Scientist: The target is dynein axonemal light chain 1, with this sequence: YGQIPPIEKMDASLSTLINCEKLSLSTNCIEKIANLNGLKNLKILSLGRNNIKNLNGLEAVGDTLEELWISYNLIEKLKGIHVMKKLRVLYMSNNLVKEWGEFVKLADLPSLVDLVFVGNPLEEKYSAEGTWIDEATKRVPSLKKLDGK

The starting minibinder is: SLFPGIPVMVVPALEIDGINTVFVFPLPKPFSPKTLKRLRKEAEKSLKKMIKKFKKKAKKKGLLDPKSEERKRLLHEYEEKWQRKIRKKLQSQ

Computed backbone of the complex, before any changes:
């Protein structure tokens, strides 16, 4: 049953964790994002290949986070994403987002310019119709790169 | 989740491409301090090998700028493969 343990229970010095600029928890069985408070310098968070269903808990690092790698998870809803005021790069390929109503929440990110979304049901549907890039960039016009292009 | 107290193994890497990086692995069971110390040292050695392989591959691809997005993606791929290897080893203990 996968949760991120509190920082004080990690077998590492507090200065190592506090000074950490990139934290990688990829390839675990994490289901819930929690216990990230205290990571005052965190700019890059890698949570790829876990079992995460929603973004609750990311607010703890929302003031500093610039890159989020959360591909290969179980995310359907993007509630709470708007708190990431500095997020420039979002890699969330192979999640479960299927609704434009969720995708448009990415337009609330003032700094977002690079998105990887391939492998979500929404992308697969509109790529099969040949319209994915046009429909996605219309809704999130701040994007400079989508799925590597 | 109920409680915590999931023990972890922390593997700090001082700098990968200029970034203070920390990897965290939830443990499948509590290990003795001696066993955990051994497993951490083994993970640190294999991390150095992974970084060396990544840098060699990046150089062959002409990905010399640590800030380039393609290099960052390549590093991420090497990190995830290495993390899966470590997780599998932890599960087998």
């Amino acid at each position: 049953y996968g949760q991120i343990p509190p920082i004080e229970k990690m077998d590492a010095s507090l200065s190592t964790l506090i000074n950490c600029e990139k934290l990688s928890l990829s390839t675990n069985c994490i289901e819930k994002i929690a216990n990230l408070n205290g990571l005052k310098n965190l700019k890059i968070l890698s949570l790829g290949r876990n079992n995460i269903k929603n973004l609750n808990g990311l607010e703890a690092v929302g003031d500093t986070l610039e890159e989020l790698w959360i591909s290969y998870n179980l995310i359907e809803k993007l509630k709470g994403i708007h708190v990431m005021k500095k997020l420039r790069v979002l890699y969330m390929s192979n999640n479960l987002v299927k609704e434009w109503g969720e995708f448009v929440k990415l337009a609330d990110l003032p700094s977002l310019v690079d998105l990887v979304f391939v492998g979500n049901p929404l992308e697969e549907k509109y790529s099969a119709e040949g319209t994915w890039i046009d429909e996605a960039t219309k809704r999130v016009p701040s994007l400079k790169k989508l799925d590597g292009k | 989740s109920l409680f915590p107290g999931i023990p972890v193994m922390v593997v700090p890497a001082l700098e990968i491409d200029g970034i203070n990086t920390v990897f965290v692995f939830p443990l499948p069971k509590p290990f003795s301090p001696k066993t955990l110390k051994r497993l951490r040292k083994e993970a640190e050695k294999s991390l150095k090998k992974m970084i060396k392989k990544f840098k060699k591959k990046a150089k062959k691809k002409g990905l010399l700028d640590p800030k380039s997005e393609e290099r960052k993606r390549l590093l991420h791929e090497y990190e995830e493969k290495w993390q899966r290897k470590i997780r599998k080893k932890l599960q087998s203990q």

Colleague: All structures and binding effects here are computed, and would need experiments to confirm them.

Scientist: What does V22Y+E80L do in the first round?

Colleague: Predicted binding is essentially unchanged, so the starting design remains the incumbent. On the binder's second strand, Y22 keeps valine's backbone hydrogen bonds to target K22 and S24, and trades contact with target L23 for packing and a hydrogen bond at T16. On the second helix, L80 gives up a salt bridge to target R49. The effects may cancel, or both may be small.

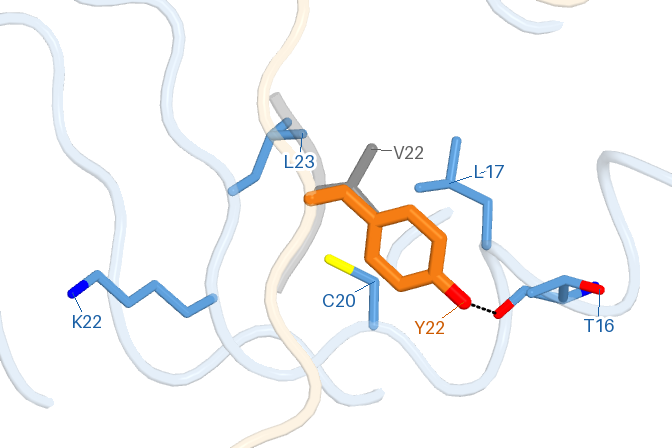
V22Y, with the old side chain gray, the new one orange, and target T16, L17, C20 and L23 blue. In every panel, a dashed line is a polar contact in that particular model; only those that persist from model to model count as bonds in the text.

Scientist: How about L2D+N20L?

Colleague: The calculation has no real preference, and the incumbent stays. Binder position 2 has no lasting target contact either way. L20 rests against target N19 and C20 instead of E21, but keeps the backbone hydrogen bonds, which don't require an asparagine side chain.

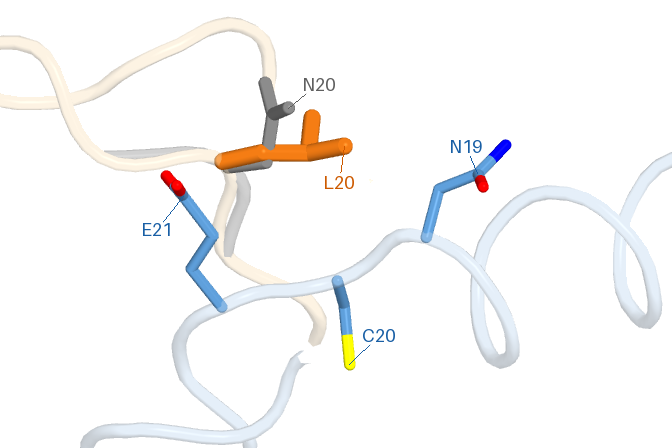
N20L beside target N19, C20 and E21.

Scientist: And I19E+E79R?

Colleague: That is strongly disfavored by the calculation. In the incumbent, I19 lies against target E21 and K22, and E79 forms a salt bridge with that lysine. The mutations could put like charges beside both target residues, but the mutant has no reliable modelled placement, so repulsion is only an inference.

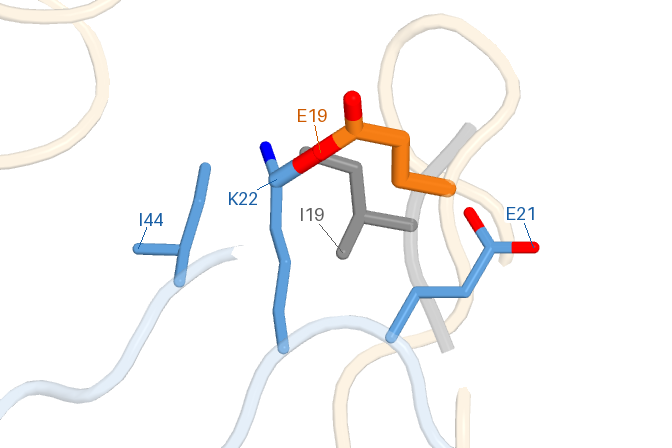
I19E with target E21, K22 and I44.

Scientist: What happens with P28N+R40H?

Colleague: The predicted effect is positive, and this becomes the incumbent. Binder position 28 is in a loop and 40 is in the first helix. Neither holds a steady contact with the target before or after, so the contacts don't explain the gain.

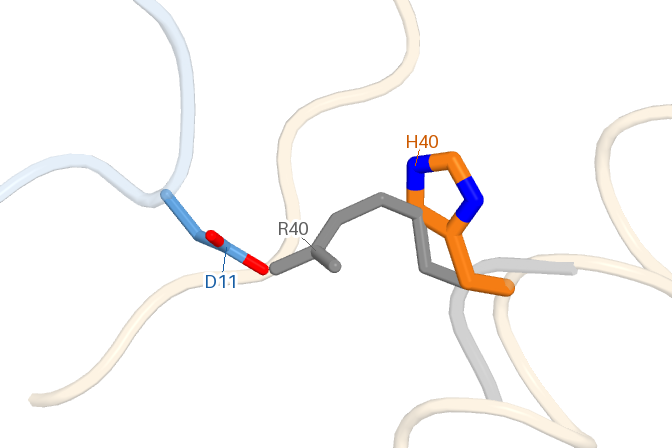
R40H shown with target D11.

Scientist: On that background, what about P4V+E79S?

Colleague: It is a large predicted loss. Binder loop residue 4 goes from no stable contact to grazing target D11 and S13, while S79 cannot keep the salt bridge to target K22. The binder shifts: its L2 reaches target L17, but its V10 leaves target A12 and its V24 loses a backbone hydrogen bond to target N28. Either mutation could be responsible.

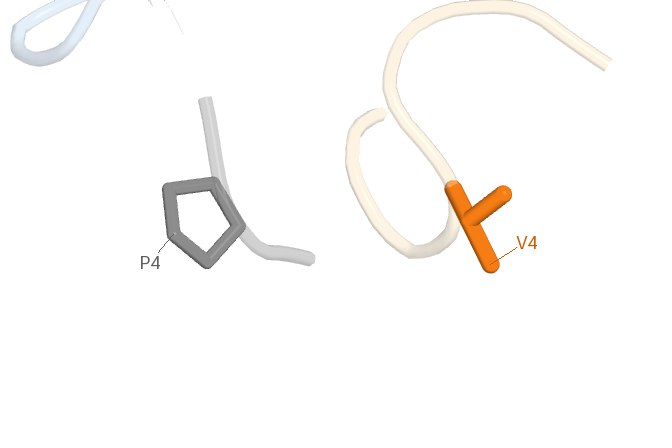
P4V, with the old binder laid onto the new pose and no target residue near enough to draw.

Scientist: How does V22I+F23L fare?

Colleague: The modelled interaction gets much weaker. I22 keeps the strand pairing and adds contact with target L17, but L23 hardly reaches target S24, where the phenylalanine was packed. The binder moves, and its V10 and V24 lose the same contacts as in the previous round. Even conservative changes on this strand may alter how it sits.

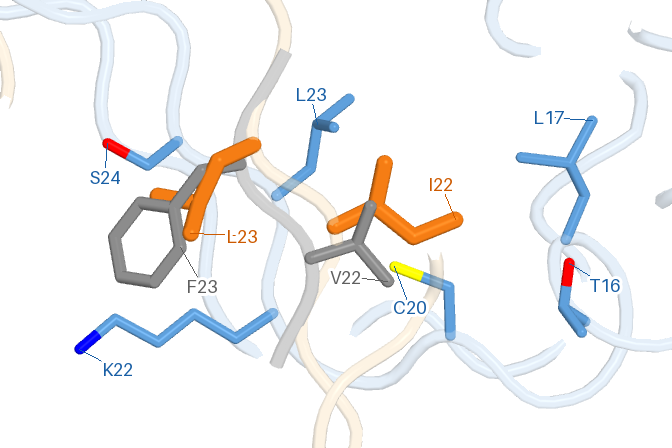
V22I+F23L among target L17, C20, K22, L23 and S24.

Scientist: What about E69K+R84A?

Colleague: It makes a far poorer predicted binder. K69 gains a salt bridge to target D114 but now faces a like charge at target R88, the glutamate's former partner. A84 removes a positive charge near target R49, along with arginine's packing against that residue and T27. The binder shifts, losing hydrogen bonds to target N28 and Y91. Relieving one charge conflict apparently doesn't pay for the rest.

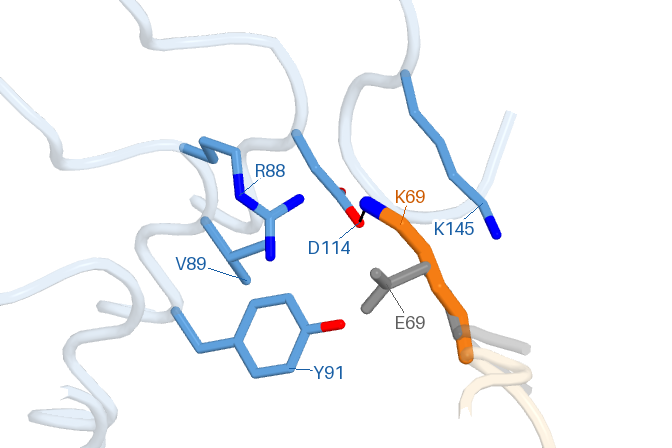
E69K near target R88, Y91, D114 and K145.

Scientist: And V8F+T21E?

Colleague: The predicted effect is strongly negative. E21 adds a salt bridge to target K22 and a hydrogen bond to target S24, but binder Q83 loses its own bond to that serine. On the first strand, F8 loses valine's packing against target P5 and M10. A new polar contact may simply displace an old one, and a larger side chain need not touch more.

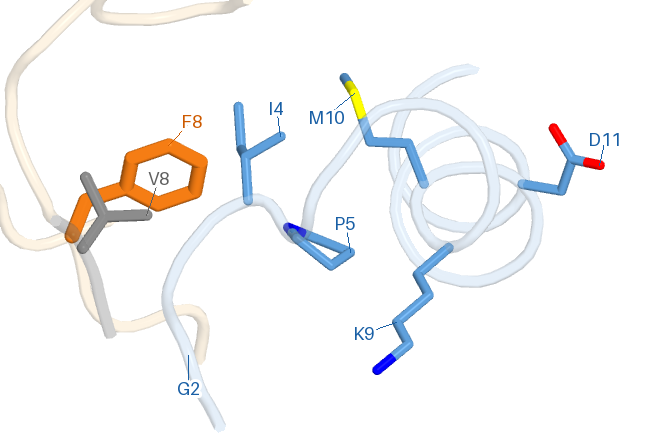
V8F with target I4, P5, M10 and D11.

Scientist: What comes of E69P+H76Y?

Colleague: The modelled interaction holds about level, so neither is kept. Y76 lies against target W69, as histidine does. P69 sheds both the salt bridge to target R88 and the like-charge encounters with target E67 and D114, while binder R73 loses its bridge to D114. These changes may offset each other.

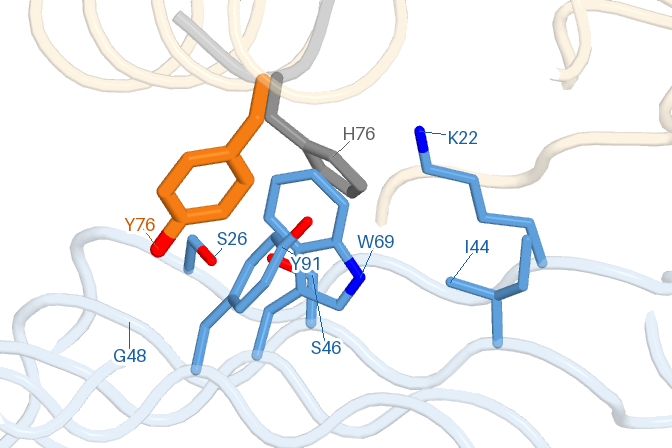
H76Y beside target K22, I44, W69 and Y91.

Scientist: What about P26L+H76Y?

Colleague: That brings a predicted gain, and both mutations enter the incumbent. Proline contacts only target N28, whereas L26 also reaches target G2, Q3 and I30 and makes a backbone hydrogen bond to N28. The binder's own N28 meets target Y1, though its R84 leaves target T27. Since Y76 just preserves the contact with target W69, leucine is the likelier contributor, but it isn't tested alone.

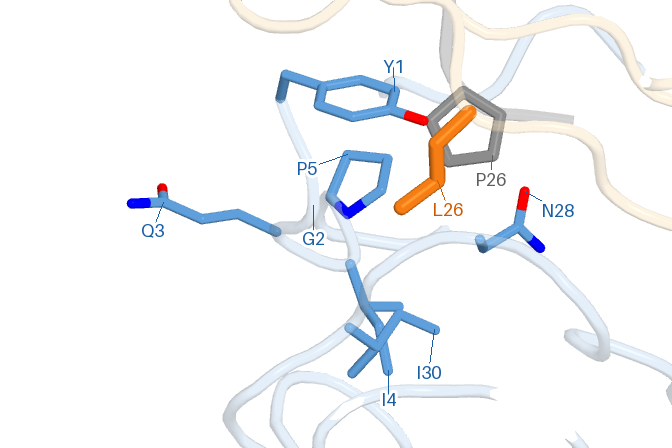
P26L with target G2, Q3, N28 and I30.

Scientist: How does K85E+R87A do?

Colleague: It is favored by the calculation and becomes the incumbent. Binder position 85 has no steady contact either way. A87 still sits against target T27 but loses arginine's hydrogen bonds to T27 and N28. The binder settles differently, giving up packing at target M10 and D11. Its L2 now bonds to target N35, its F3 meets target L25, and its Q83 bonds to the backbone of target S24. The smaller side chain may permit this fit, though the mutations can't be separated.

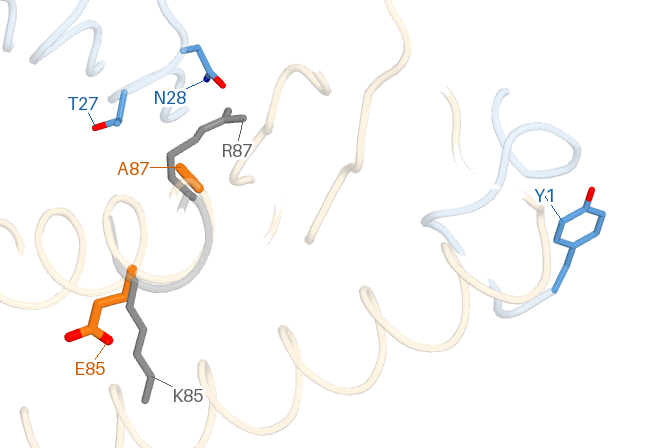
K85E+R87A with target Y1, T27 and N28.

Scientist: And T21L+V24L?

Colleague: The modelled interaction gets weaker. L21 still lies against target K22, and L24 keeps both its backbone hydrogen bonds and its packing with target L25. Binder L2 even gains contact with target L36, so the contacts leave this loss unexplained.

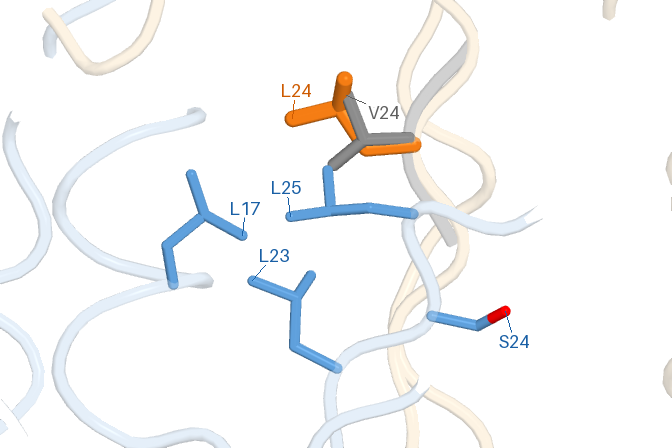
V24L beside target L17, L23, S24 and L25.

Scientist: What does L2F+T21Y give?

Colleague: A large predicted loss. F2 loses the backbone hydrogen bond to target N35, while Y21 stays against target K22 and binder V8 regains target M10. The loop may matter now that it touches the target, or the strand may tolerate a bulky ring poorly.

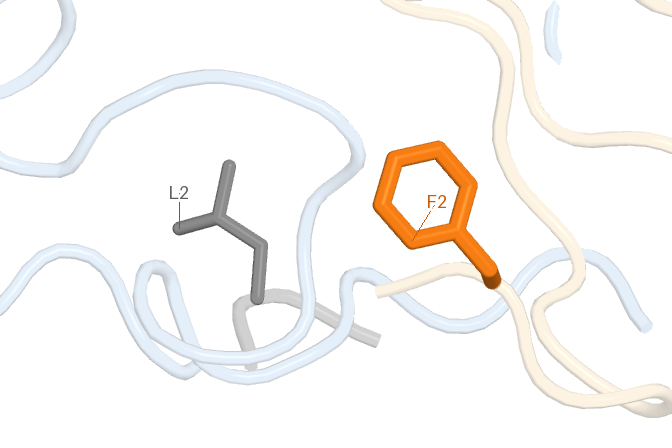
L2F, with the old binder overlaid on the new pose and no target residue within drawing range.

Scientist: How about L26N+Y76N?

Colleague: The calculation disfavors it. N26 adds a hydrogen bond to the backbone of target N28 but loses leucine's contact with target I30. N76 stays against target W69 and bonds to target K22. As the binder shifts, it picks up packing at target N35 and Q3, but its E80 loses a bond to target S26 and its R84 leaves target T27. The added polar contacts may be a poor trade for hydrophobic packing.

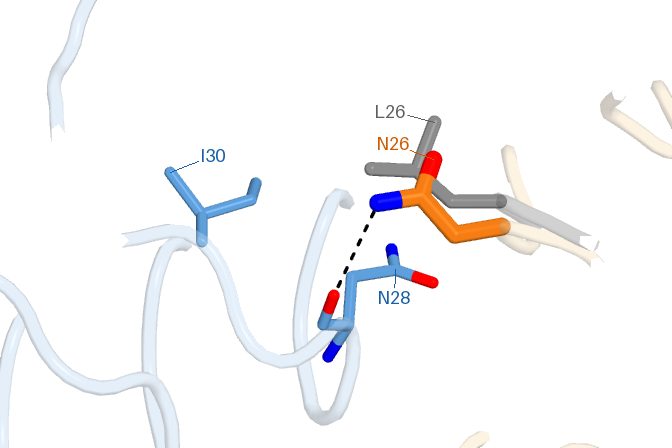
L26N next to target N28 and I30.

Scientist: What about P12R+H40F?

Colleague: The predicted effect is neutral, and the incumbent stands. R12, on the first strand, loses proline's faint contact with target I4 and T16. F40 packs against target I7, where histidine only brushes P5, and a shift brings binder V10 onto target M10. Extra packing on this part of the target brings no evident benefit.

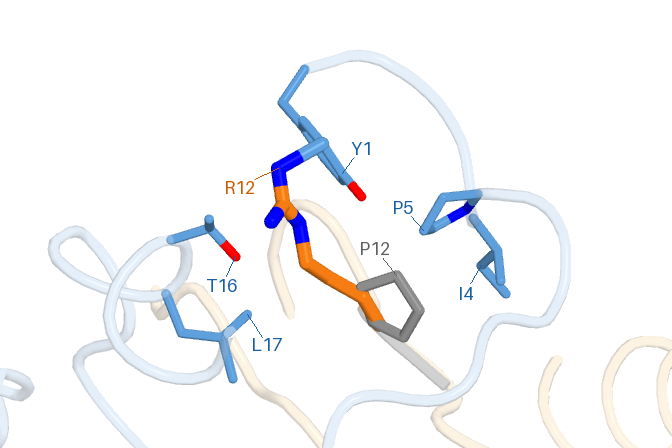
P12R with target I4, P5, T16 and L17.

Scientist: And E79A+Q83L?

Colleague: The result is a much poorer predicted binder. A79 drops the salt bridge to target K22. Q83 hydrogen-bonds to the side chain of target S24 and the backbone of S24 and S26, which leucine's side chain cannot do. The pose changes, and binder E80 swaps its bonds to target S26 and S46 for a salt bridge to R49. Losing this polar network is a plausible cause.

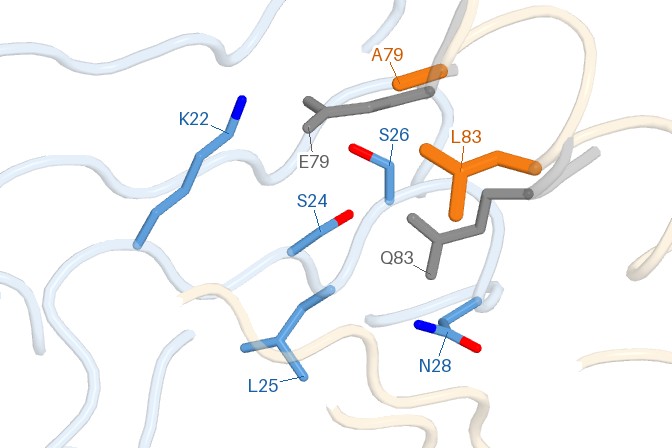
E79A+Q83L facing target K22, S24 and S26.

Scientist: What happens with Y76N+E79T?

Colleague: Predicted binding stays about the same, so the incumbent is retained. The binder shifts, with N76 still against target W69 and T79 only skimming target K22. Neither the aromatic ring nor the salt bridge therefore looks indispensable. That casts suspicion on the partner mutations in earlier losses involving these positions, although different replacements at 79 need not behave alike.

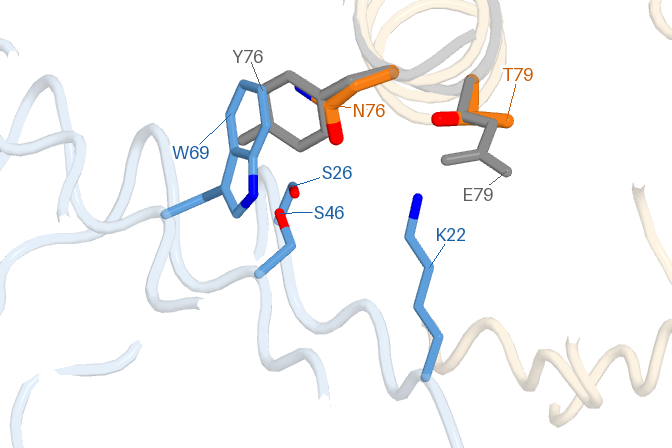
Y76N+E79T with target K22, S26, S46 and W69.

Scientist: How does V10F+K72R fare?

Colleague: There is no clear predicted gain or loss, and neither is kept. F10 reaches target L17, where valine has no lasting contact. R72 reproduces lysine's salt bridge to target E67 and its closeness to the positive R88. A shift brings binder V24 against target L23 but takes binder R84 off target T27, perhaps an even exchange.

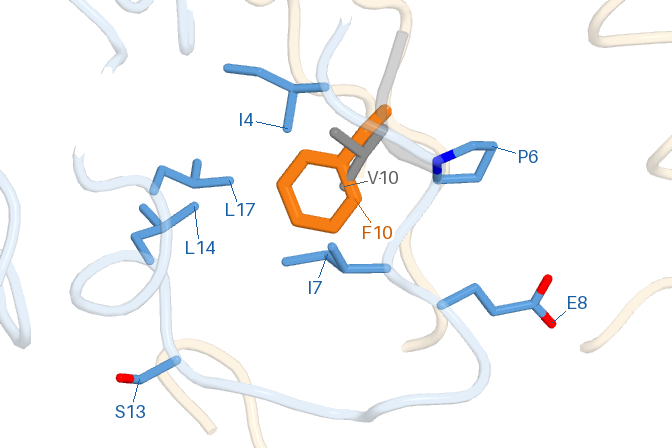
V10F among target I7, S13, L14 and L17.

Scientist: Which design comes out best overall?

Colleague: The one carrying P26L+P28N+R40H+H76Y+K85E+R87A. It is a far better predicted binder than the start, with a confidently modelled interface: SLFPGIPVMVVPALEIDGINTVFVFLLNKPFSPKTLKRLHKEAEKSLKKMIKKFKKKAKKKGLLDPKSEERKRLLYEYEEKWQREIAKKLQSQ

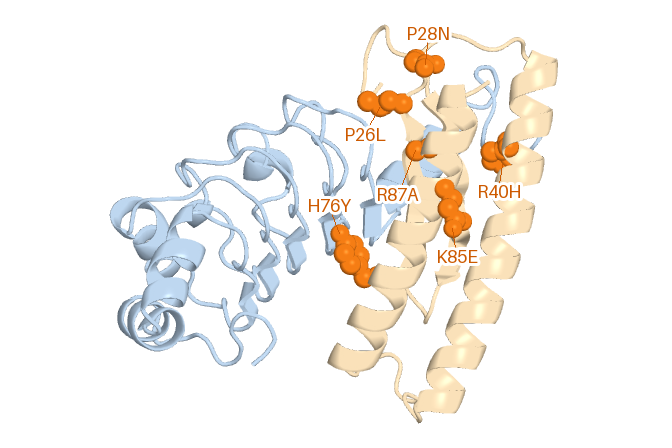
The final complex, with the target pale blue, the binder pale orange, and side chains that differ from the start as orange spheres.

Scientist: So what does this target want from a binder?

Colleague: The predictions favor a strand paired with the target's backbone, supported by a helix alongside. Binder positions 20, 22 and 24 hydrogen-bond to target E21, K22 and S24. Around those bonds, the favored side chains are hydrophobic I19, small T21, compact V22 and V24, and aromatic F23, with leucine at 26 reaching target I30. In the binder's opening loop, L2 bonds through the backbone to target N35, and F3 covers target L25 and I30.

On the helix, the predictions favor polar Q83 against target S24 and S26, with binder E80 bonding nearby, and R84 and a small A87 at target T27. Positive side chains at binder 72 and 73 pair with target E67 and D114. Binder 76 contacts target W69 as histidine, tyrosine or asparagine, and the salt bridge from binder E79 appears replaceable in at least one setting.

The calculations disfavor designs that put an acid at binder 19, enlarge 21, trade leucine at 26 for asparagine, make 83 hydrophobic or trim 84 to alanine. Because the mutations come in pairs, each of these preferences is an inference. Added contacts alone are a poor guide, since several disfavored designs gain one locally while losing others across the interface.